User: The target is a DUF1488 family protein: MNIYRHTFTAVCPNDAEVIVYSLEIRSPQMILVEHIKTATALIKEGYQEQIADELAERFGGDQVIKAVHQGVEIETVRLSG

The starting antibody Fv, with heavy (HC) and light (LC) chains each numbered sequentially, is: VH: EVQLVQSGAEVKKPGESLKISCKGSGYTSSIRSIGWVRQMPGKGLEWMGIIYFSSGIARYSPSFQGQVTISADKSITTAYLQWSSLKASDTAMYYCARLTFRPGSGEEHWGQGTLVTVSS VL: DIVMTQTPLSSPVTLGQPASISCRSSQSLSEEGVEPFLYWLQQRPGQPPRLLIYEISNRASGVPDRFSGSGAGTDFTLKISRVEAEDVGVYYCMQNFQLPYTFGGGTKVEIK

This is the structural model for those sequences.
């Protein structure tokens, strides 16, 4: 089991604010860190729920992303089956 | 093993509505999303969009945005593709697919296809 | 959208001879120096597509070693070293580098 943590940014579609996301992936399979960097860099814009779906699809495992939207901290969880 | 089983062939008239389905079976907890692909007669493959079971959010190719509705029922691991008003140009084979994007994995599954024929 | 362009559109090949299929993307499929997300699919007559090659060069399970993939950046190639009768069908490249995912137009391989 590896735990990967990465910070990235994406633009909020509603107000064009740059949002800082904290990503945590818990995976029993090895993930190349360059794949995490690439996938998050390709996310230029999106809602937090959409970003969570796309990262869960790409990497699997148990995932948490956190960000602050207009002063409210949102933690989005995606669990593997 | 995972299988994707689609609903049967449809013969419709222009203006009719239609909803076709793609049901996952086997180890269904591994199915996070289902994509839809169109193949018009004698033509290539076109990615239509994807539905994510966890959020219920669909993402569409721009060519299909507003033309179809992609939805899901998570409780039965089923995705749907829906038209409110069919056109003759909607005549095609429609596939659902699961492609994994996990590093080092070539895992993917395709449904058997659903032929939709729209004619007067 | 990333446009995937395949050549040739049709590849009639003598049994036992090689075939080569080219796929070009409208933009680089590389970010942060990481390999592109490029796939090859095979569709035999009357069948759903199946995965042939994933991540440019890795054969999917059950794919014979006469199939090979290569490429980088915007230029990718699928080769069949010795075409057999069962290889008749249409071959597609696909990118999942970014949404929307896109396919090449297809290359029909047939025995002449």
């Amino acid at each position: 089991m590896n735990i990967y943590r990465h910070t990235f940014t994406a633009v909020c579609p509603n107000d064009a604010e740059v949002i800082v996301y904290s990503l945590e992936i818990r995976s029993p399979q090895m993930i190349l860190v360059e794949h995490i960097k690439t996938a998050t860099a390709l996310i230029k814009e999106g809602y937090q729920e959409q970003i969570a779906d796309e990262l869960a699809e790409r990497f699997g495992g148990d995932q948490v992303i956190k960000a602050v939207h207009q002063g409210v901290e949102i933690e989005t969880v995606r669990l593997s089956g | 093993e995972v299988q994707l089983v689609q609903s049967g062939a449809e013969v419709k008239k222009p203006g009719e509505s239609l909803k076709i389905s793609c049901k996952g079976s086997g180890y269904t907890s591994s199915i996070r999303s289902i994509g839809w692909v169109r193949q018009m007669p004698g033509k290539g493959l076109e990615w239509m969009g994807i539905i994510y079971f966890s959020s219920g959010i669909a993402r569409y190719s721009p060519s299909f945005q507003g033309q179809v509705t992609i939805s899901a029922d998570k409780s039965i691991t089923t995705a749907y593709l829906q038209w409110s008003s069919l056109k003759a140009s909607d005549t095609a084979m429609y596939y659902c697919a699961r492609l994994t994007f996990r590093p080092g994995s070539g895992e993917e599954h395709w449904g058997q296809g659903t032929l939709v024929t729209v004619s007067s | 959208d990333i446009v995937m362009t395949q050549t040739p559109l049709s590849s009639p090949v003598t049994l036992g001879q090689p075939a080569s299929i080219s796929c070009r993307s409208s933009q680089s499929l590389s970010e942060e120096g990481v390999e592109p997300f490029l796939y090859w699919l095979q569709q035999r007559p009357g069948q759903p597509p199946r995965l042939l090659i994933y991540e440019i060069s890795n054969r999917a399970s059950g794919v014979p070693d006469r199939f090979s993939g290569s490429g980088a950046g915007t230029d990718f190639t699928l080769k069949i070293s010795r075409v057999e009768a069962e290889d008749v069908g249409v071959y597609y490249c696909m990118q999942n580098f970014q949404l929307p995912y896109t396919f090449g137009g297809g290359t029909k391989v047939e025995i002449k």

All structures and binding effects here are computed predictions, not experimental measurements. What does HC S33R/F101L do?

Advisor: Computed binding goes down. In the starting design, HC Ser33 in CDR-H1 hydrogen-bonds to target Glu57, while HC Phe101 in CDR-H3 only grazes target Glu57 and Arg58. The candidate cannot be placed reliably on the target. Arginine may be too long for the serine's spot, but either mutation could be responsible. The start remains the baseline.

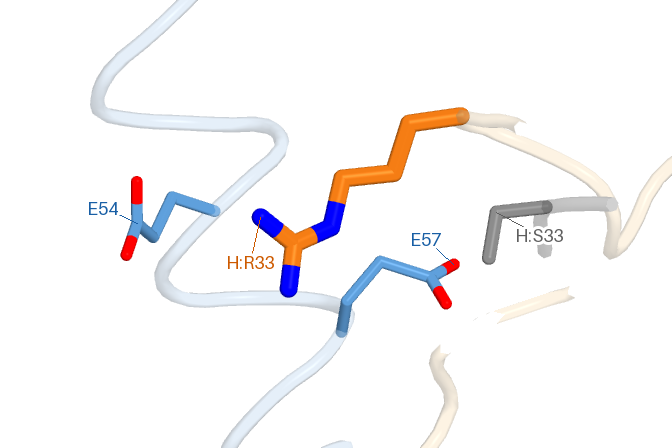
HC S33R near target Glu54 and Glu57, with the old side chain gray, the new one orange and target residues blue. In every panel, a dashed line is a polar contact in that particular model; the description keeps to bonds found in a majority of the models.

User: What about HC P103I with LC N96D?

Advisor: Computed binding goes up, and this candidate becomes the baseline. HC Ile103 in CDR-H3 keeps the proline's packing against target His35 and Phe59, adding packing and a backbone-to-backbone hydrogen bond with target Arg58. LC Asp96 in CDR-L3 retains its backbone hydrogen bond to that arginine and adds a salt bridge.

Isoleucine has the backbone NH that proline lacks, and aspartate supplies a complementary charge, so either or both may help. The gain comes despite HC Ser54 losing its hydrogen bond to target Arg78.

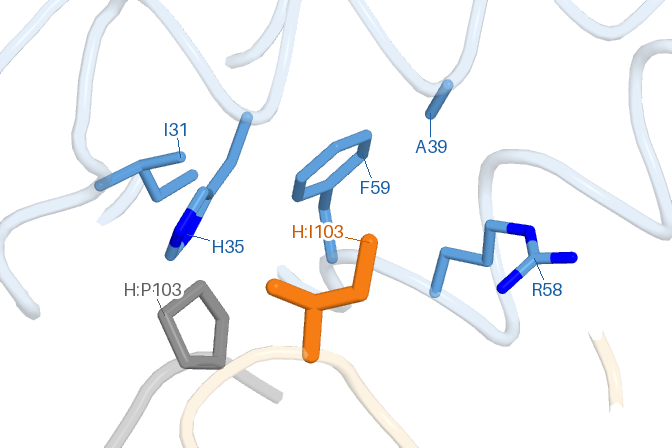
HC P103I with target His35, Arg58 and Phe59.

User: How does LC E31L fare?

Advisor: Computed binding holds about level, so the baseline stays. LC Glu31 in CDR-L1 rests against target Thr38 and hydrogen-bonds to it through its backbone. Leucine loses that bond but touches both Thr38 and target Leu42, perhaps an even trade of polar for nonpolar contact.

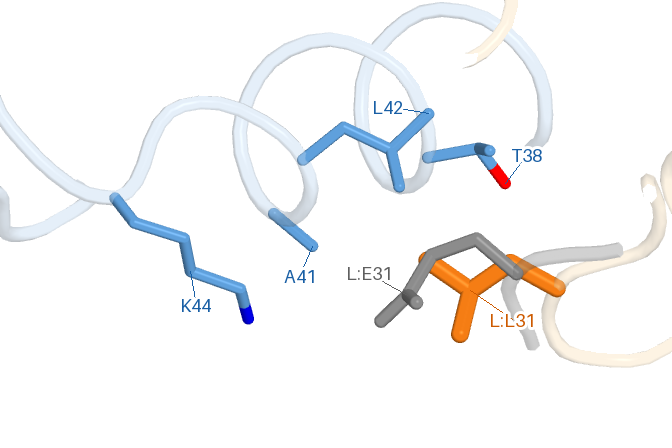
LC E31L with target Thr38, Ala41, Leu42 and Lys44.

User: And HC S55W/I57Q?

Advisor: With this CDR-H2 pair, computed binding goes down, and neither is kept. HC Ser55 hydrogen-bonds to target Asp53, whereas tryptophan lies against target Tyr47, Glu49 and Gln50. HC Gln57 loses the isoleucine's packing on Gln50. Nearby, HC Ser54 picks up a bond to Asp53 but leaves target Arg78. The bulky ring may shift the loop, though the mutations' effects cannot be separated.

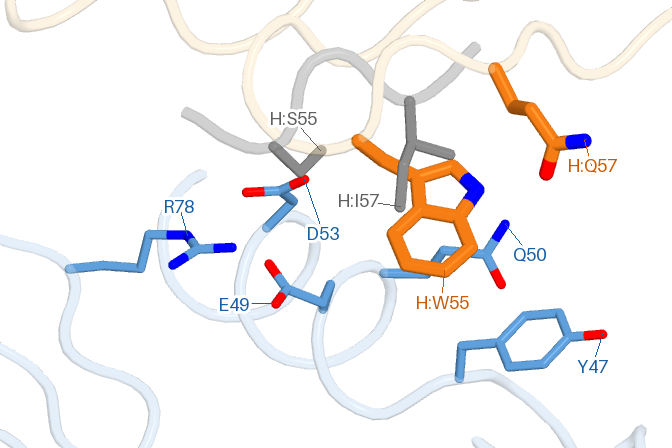
HC S55W/I57Q with target Tyr47, Glu49, Gln50 and Asp53.

User: What happens with HC R32S?

Advisor: Computed binding is essentially unchanged, and the baseline stands. HC Arg32 in CDR-H1 contacts target Ala56 and Glu57 and hydrogen-bonds to the backbone of target Gly61. Serine instead hydrogen-bonds to Glu57, which may make up for its shorter reach.

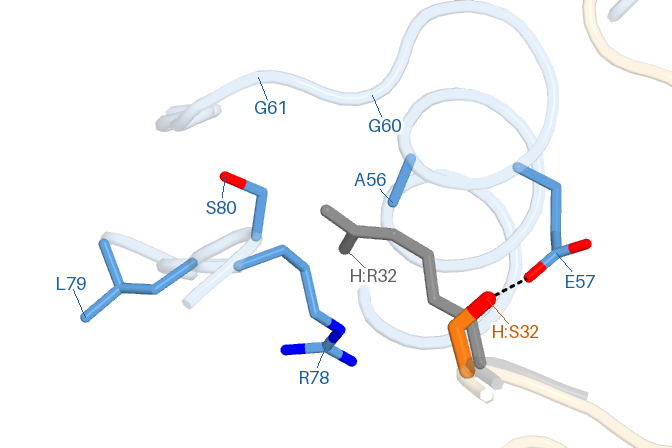
HC R32S with target Ala56, Glu57 and Gly61.

User: What does HC S55E do?

Advisor: It sends computed binding down, so serine stays. Glutamate gives up the hydrogen bond to target Asp53 and settles against target Tyr47 and Gln50, while HC Arg59 loses its salt bridge to target Glu54. Repulsion from this acidic patch may contribute. However, both larger residues tried here lose the Asp53 bond, suggesting that a small hydrogen-bond donor fits best.

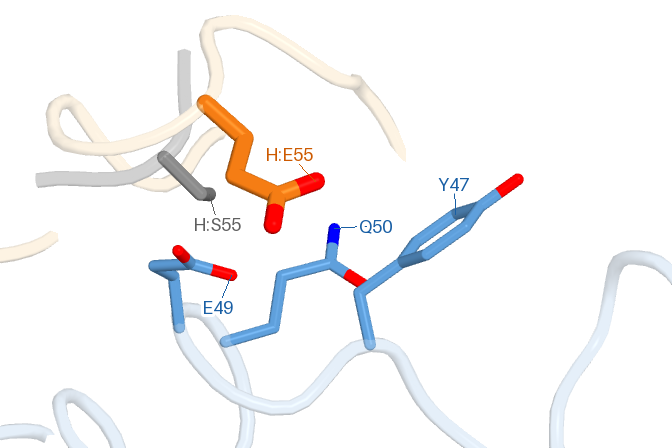
HC S55E with target Tyr47, Glu49 and Gln50, the old binder superimposed on the new pose.

User: How about HC Y52R?

Advisor: Computed binding goes down sharply, and the mutation is dropped. HC Tyr52 in CDR-H2 lies against target Asp53 and Glu57. Arginine might seem a natural partner for those acids, yet it yields no dependable model of the complex. The ring's broad, flat shape probably matters more here than opposite charge.

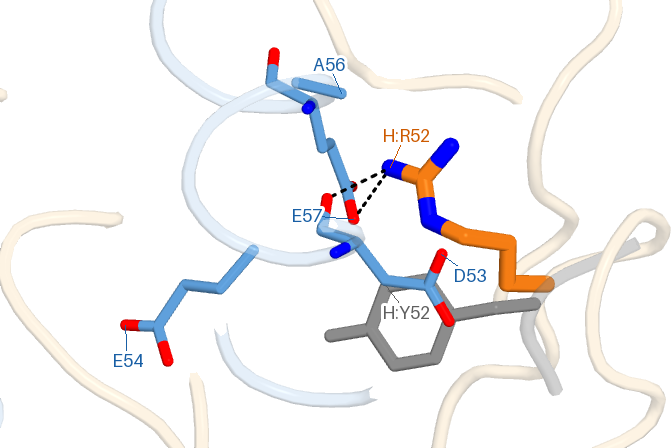
HC Y52R with target Asp53, Glu54, Ala56 and Glu57.

User: And LC V34L?

Advisor: Computed binding hardly moves, leaving the baseline as it is. LC Val34 in CDR-L1 touches Glu34 and Thr38 on a target helix, while leucine touches only Thr38. The longer nonpolar side chain finds no additional partner.

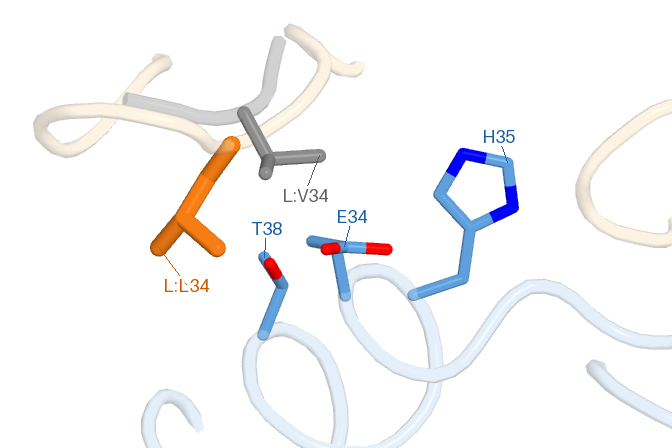
LC V34L with target Glu34, His35 and Thr38.

User: What comes of HC R102H with LC E31Y?

Advisor: Computed binding stays about the same, and neither mutation is carried forward. In CDR-H3, HC Arg102 contacts target Arg58 and Phe59; histidine leaves Phe59 but hydrogen-bonds to the Arg58 backbone. LC Tyr31 loses the backbone bond to target Thr38 while spreading across Thr38, Ala41 and Leu42. HC Ile103 also loses its backbone bond to Arg58, so gains and losses may cancel.

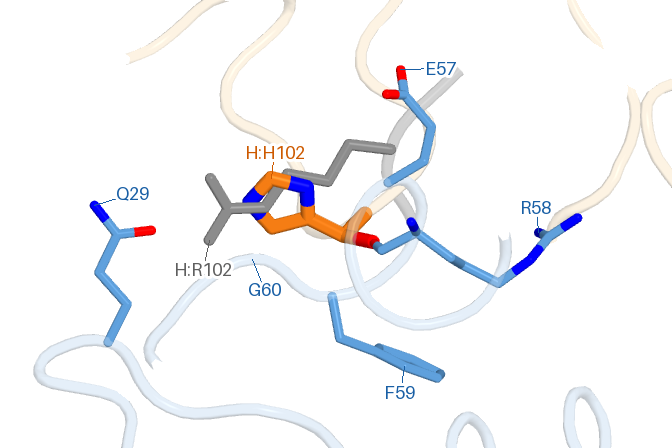
HC R102H with target Gln29, Arg58 and Phe59.

User: What about HC T100R?

Advisor: There is no real change in computed binding, so threonine stays. HC Thr100 in CDR-H3 rests against target Glu57, whereas arginine finds no lasting partner despite its positive charge. That packing appears to contribute little.

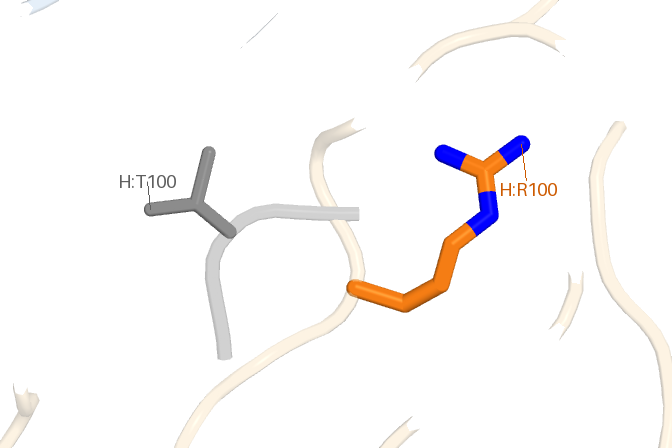
HC T100R, with the old binder superimposed on the new pose and no target residue near enough to draw.

User: How does LC F37L fare?

Advisor: Computed binding goes down, and the candidate is set aside. LC Phe37 in CDR-L1 contacts target Thr38, Leu42 and Arg58, spanning two helical stretches. With leucine, the binder's placement becomes uncertain. A smaller, nonaromatic side chain plausibly cannot bridge the same surface.

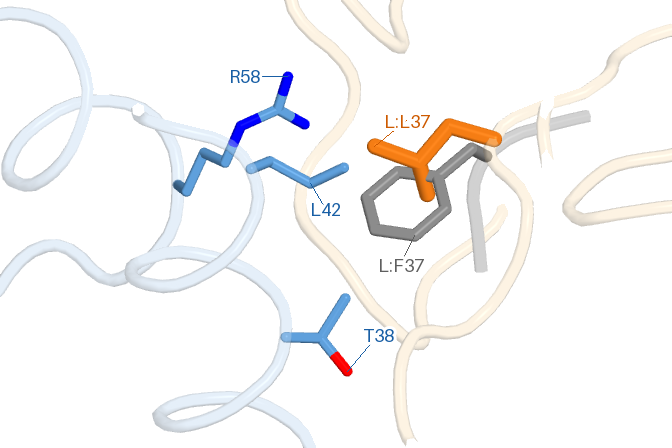
LC F37L with target Thr38, Leu42 and Arg58.

User: And HC S54A?

Advisor: Computed binding goes up, and the mutation joins the baseline. Both serine and alanine at this CDR-H2 position sit against target Arg78, so the contacts do not explain the gain. One possibility is that the serine hydroxyl, which no longer bonds to Arg78, sheds water without getting anything in return.

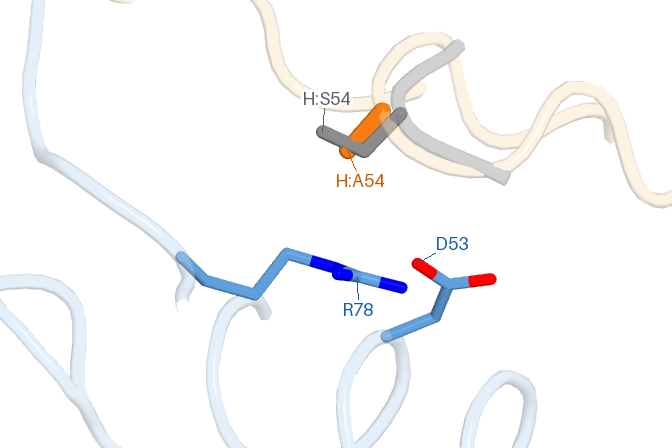
HC S54A with target Asp53 and Arg78.

User: What does LC P36I do?

Advisor: Computed binding goes up by a large margin, making this candidate the baseline. LC Pro36 in CDR-L1 has no consistent contact with the target, but isoleucine reaches target His35, and LC Glu31 gains packing against target Ala41. The branched side chain probably fills space beside the helix, and removing proline may also let the loop settle closer.

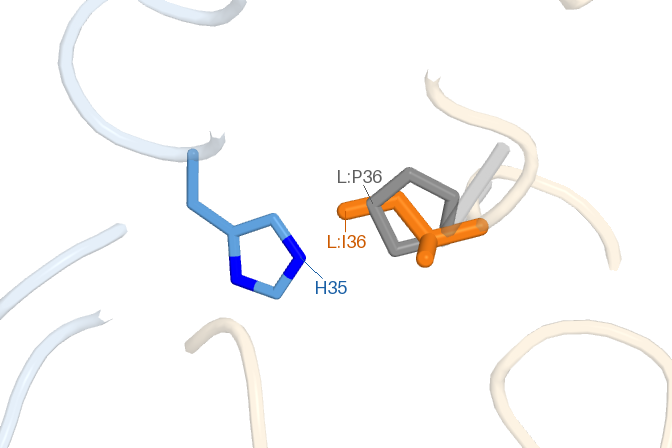
LC P36I with target His35.

User: How about HC R102Q?

Advisor: Computed binding is about level, so arginine stays. In this baseline it hydrogen-bonds to target Gln29 and leans on target Arg58. Glutamine loses the Gln29 bond, contacts target Arg58 and Phe59, and bonds backbone to backbone with target Glu57. Elsewhere, HC Arg32 loses its bond to target Gly61, and LC Val34 replaces LC Ile36 against target His35. These exchanges seem to balance.

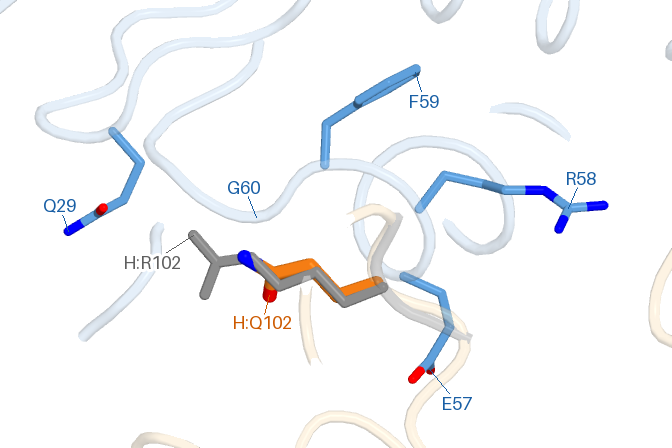
HC R102Q with target Gln29, Glu57, Arg58 and Phe59.

User: What happens with HC L99Q?

Advisor: Computed binding barely shifts, and the baseline is retained. Neither leucine nor glutamine at this CDR-H3 position keeps in touch with the target, which may be why added polarity makes little difference.

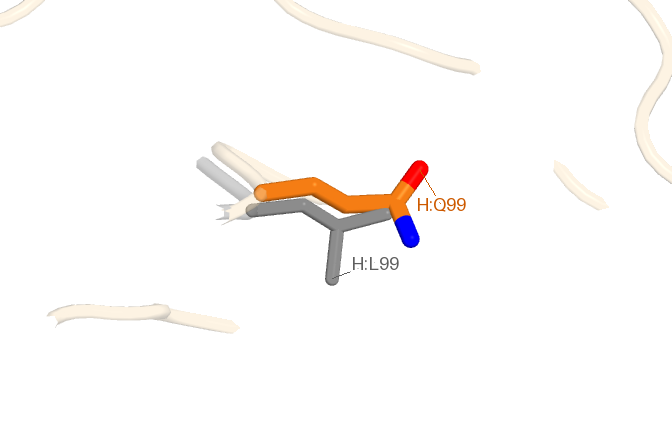
HC L99Q, with no target residue near enough to draw.

User: And LC F97L?

Advisor: Computed binding remains much the same, so the mutation is not kept. Leucine preserves the phenylalanine's contact from CDR-L3 to target Leu42 and adds a backbone hydrogen bond to target Arg58, while HC Arg59 loses its salt bridge to target Glu54. A nonpolar side chain without a ring seems sufficient here.

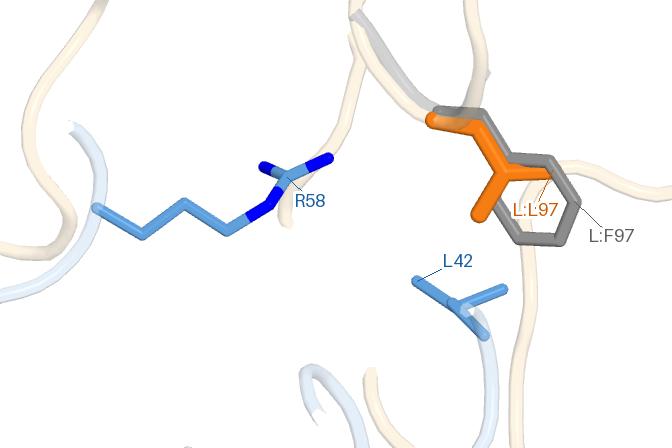
LC F97L with target Leu42 and Arg58.

User: Which candidate ranks best overall?

Advisor: The one carrying HC S54A/P103I and LC P36I/N96D. Its computed binding is far above the start's, and its interface is predicted with confidence.

Its sequence is: VH: EVQLVQSGAEVKKPGESLKISCKGSGYTSSIRSIGWVRQMPGKGLEWMGIIYFASGIARYSPSFQGQVTISADKSITTAYLQWSSLKASDTAMYYCARLTFRIGSGEEHWGQGTLVTVSS VL: DIVMTQTPLSSPVTLGQPASISCRSSQSLSEEGVEIFLYWLQQRPGQPPRLLIYEISNRASGVPDRFSGSGAGTDFTLKISRVEAEDVGVYYCMQDFQLPYTFGGGTKVEIK

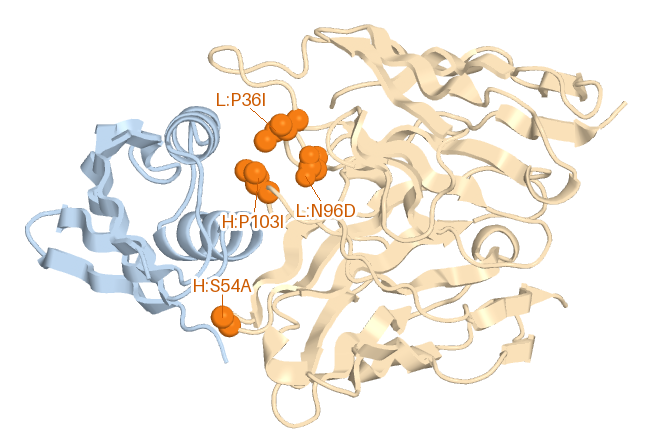
The whole final complex, with the target pale blue, the binder pale orange and side chains that differ from the start as orange spheres.

User: What does this target want from a binder?

Advisor: The predictions favor nonpolar packing over the helical surface formed by target His35, Thr38, Leu42 and Phe59. That means isoleucine at LC 36, an aromatic ring at LC 37, and phenylalanine or leucine at LC 97. Around target Arg58, they favor HC Ile103 together with LC Asp96, combining packing, backbone hydrogen bonds and a salt bridge.

By target Asp53, Glu57 and Arg78, fit appears to count for more than added charge. The preferred residues are tyrosine at HC 52, alanine at HC 54, and a small hydrogen-bond donor at HC 55 and, less certainly, HC 33. HC 32, 99, 100 and 102 and LC 31 and 34 tolerate the replacements tried without benefiting.

The predictions argue against bulky or acidic residues at HC 55, against removing the ring at LC 37, and against introducing arginine simply because a target acid is near, above all at HC 52.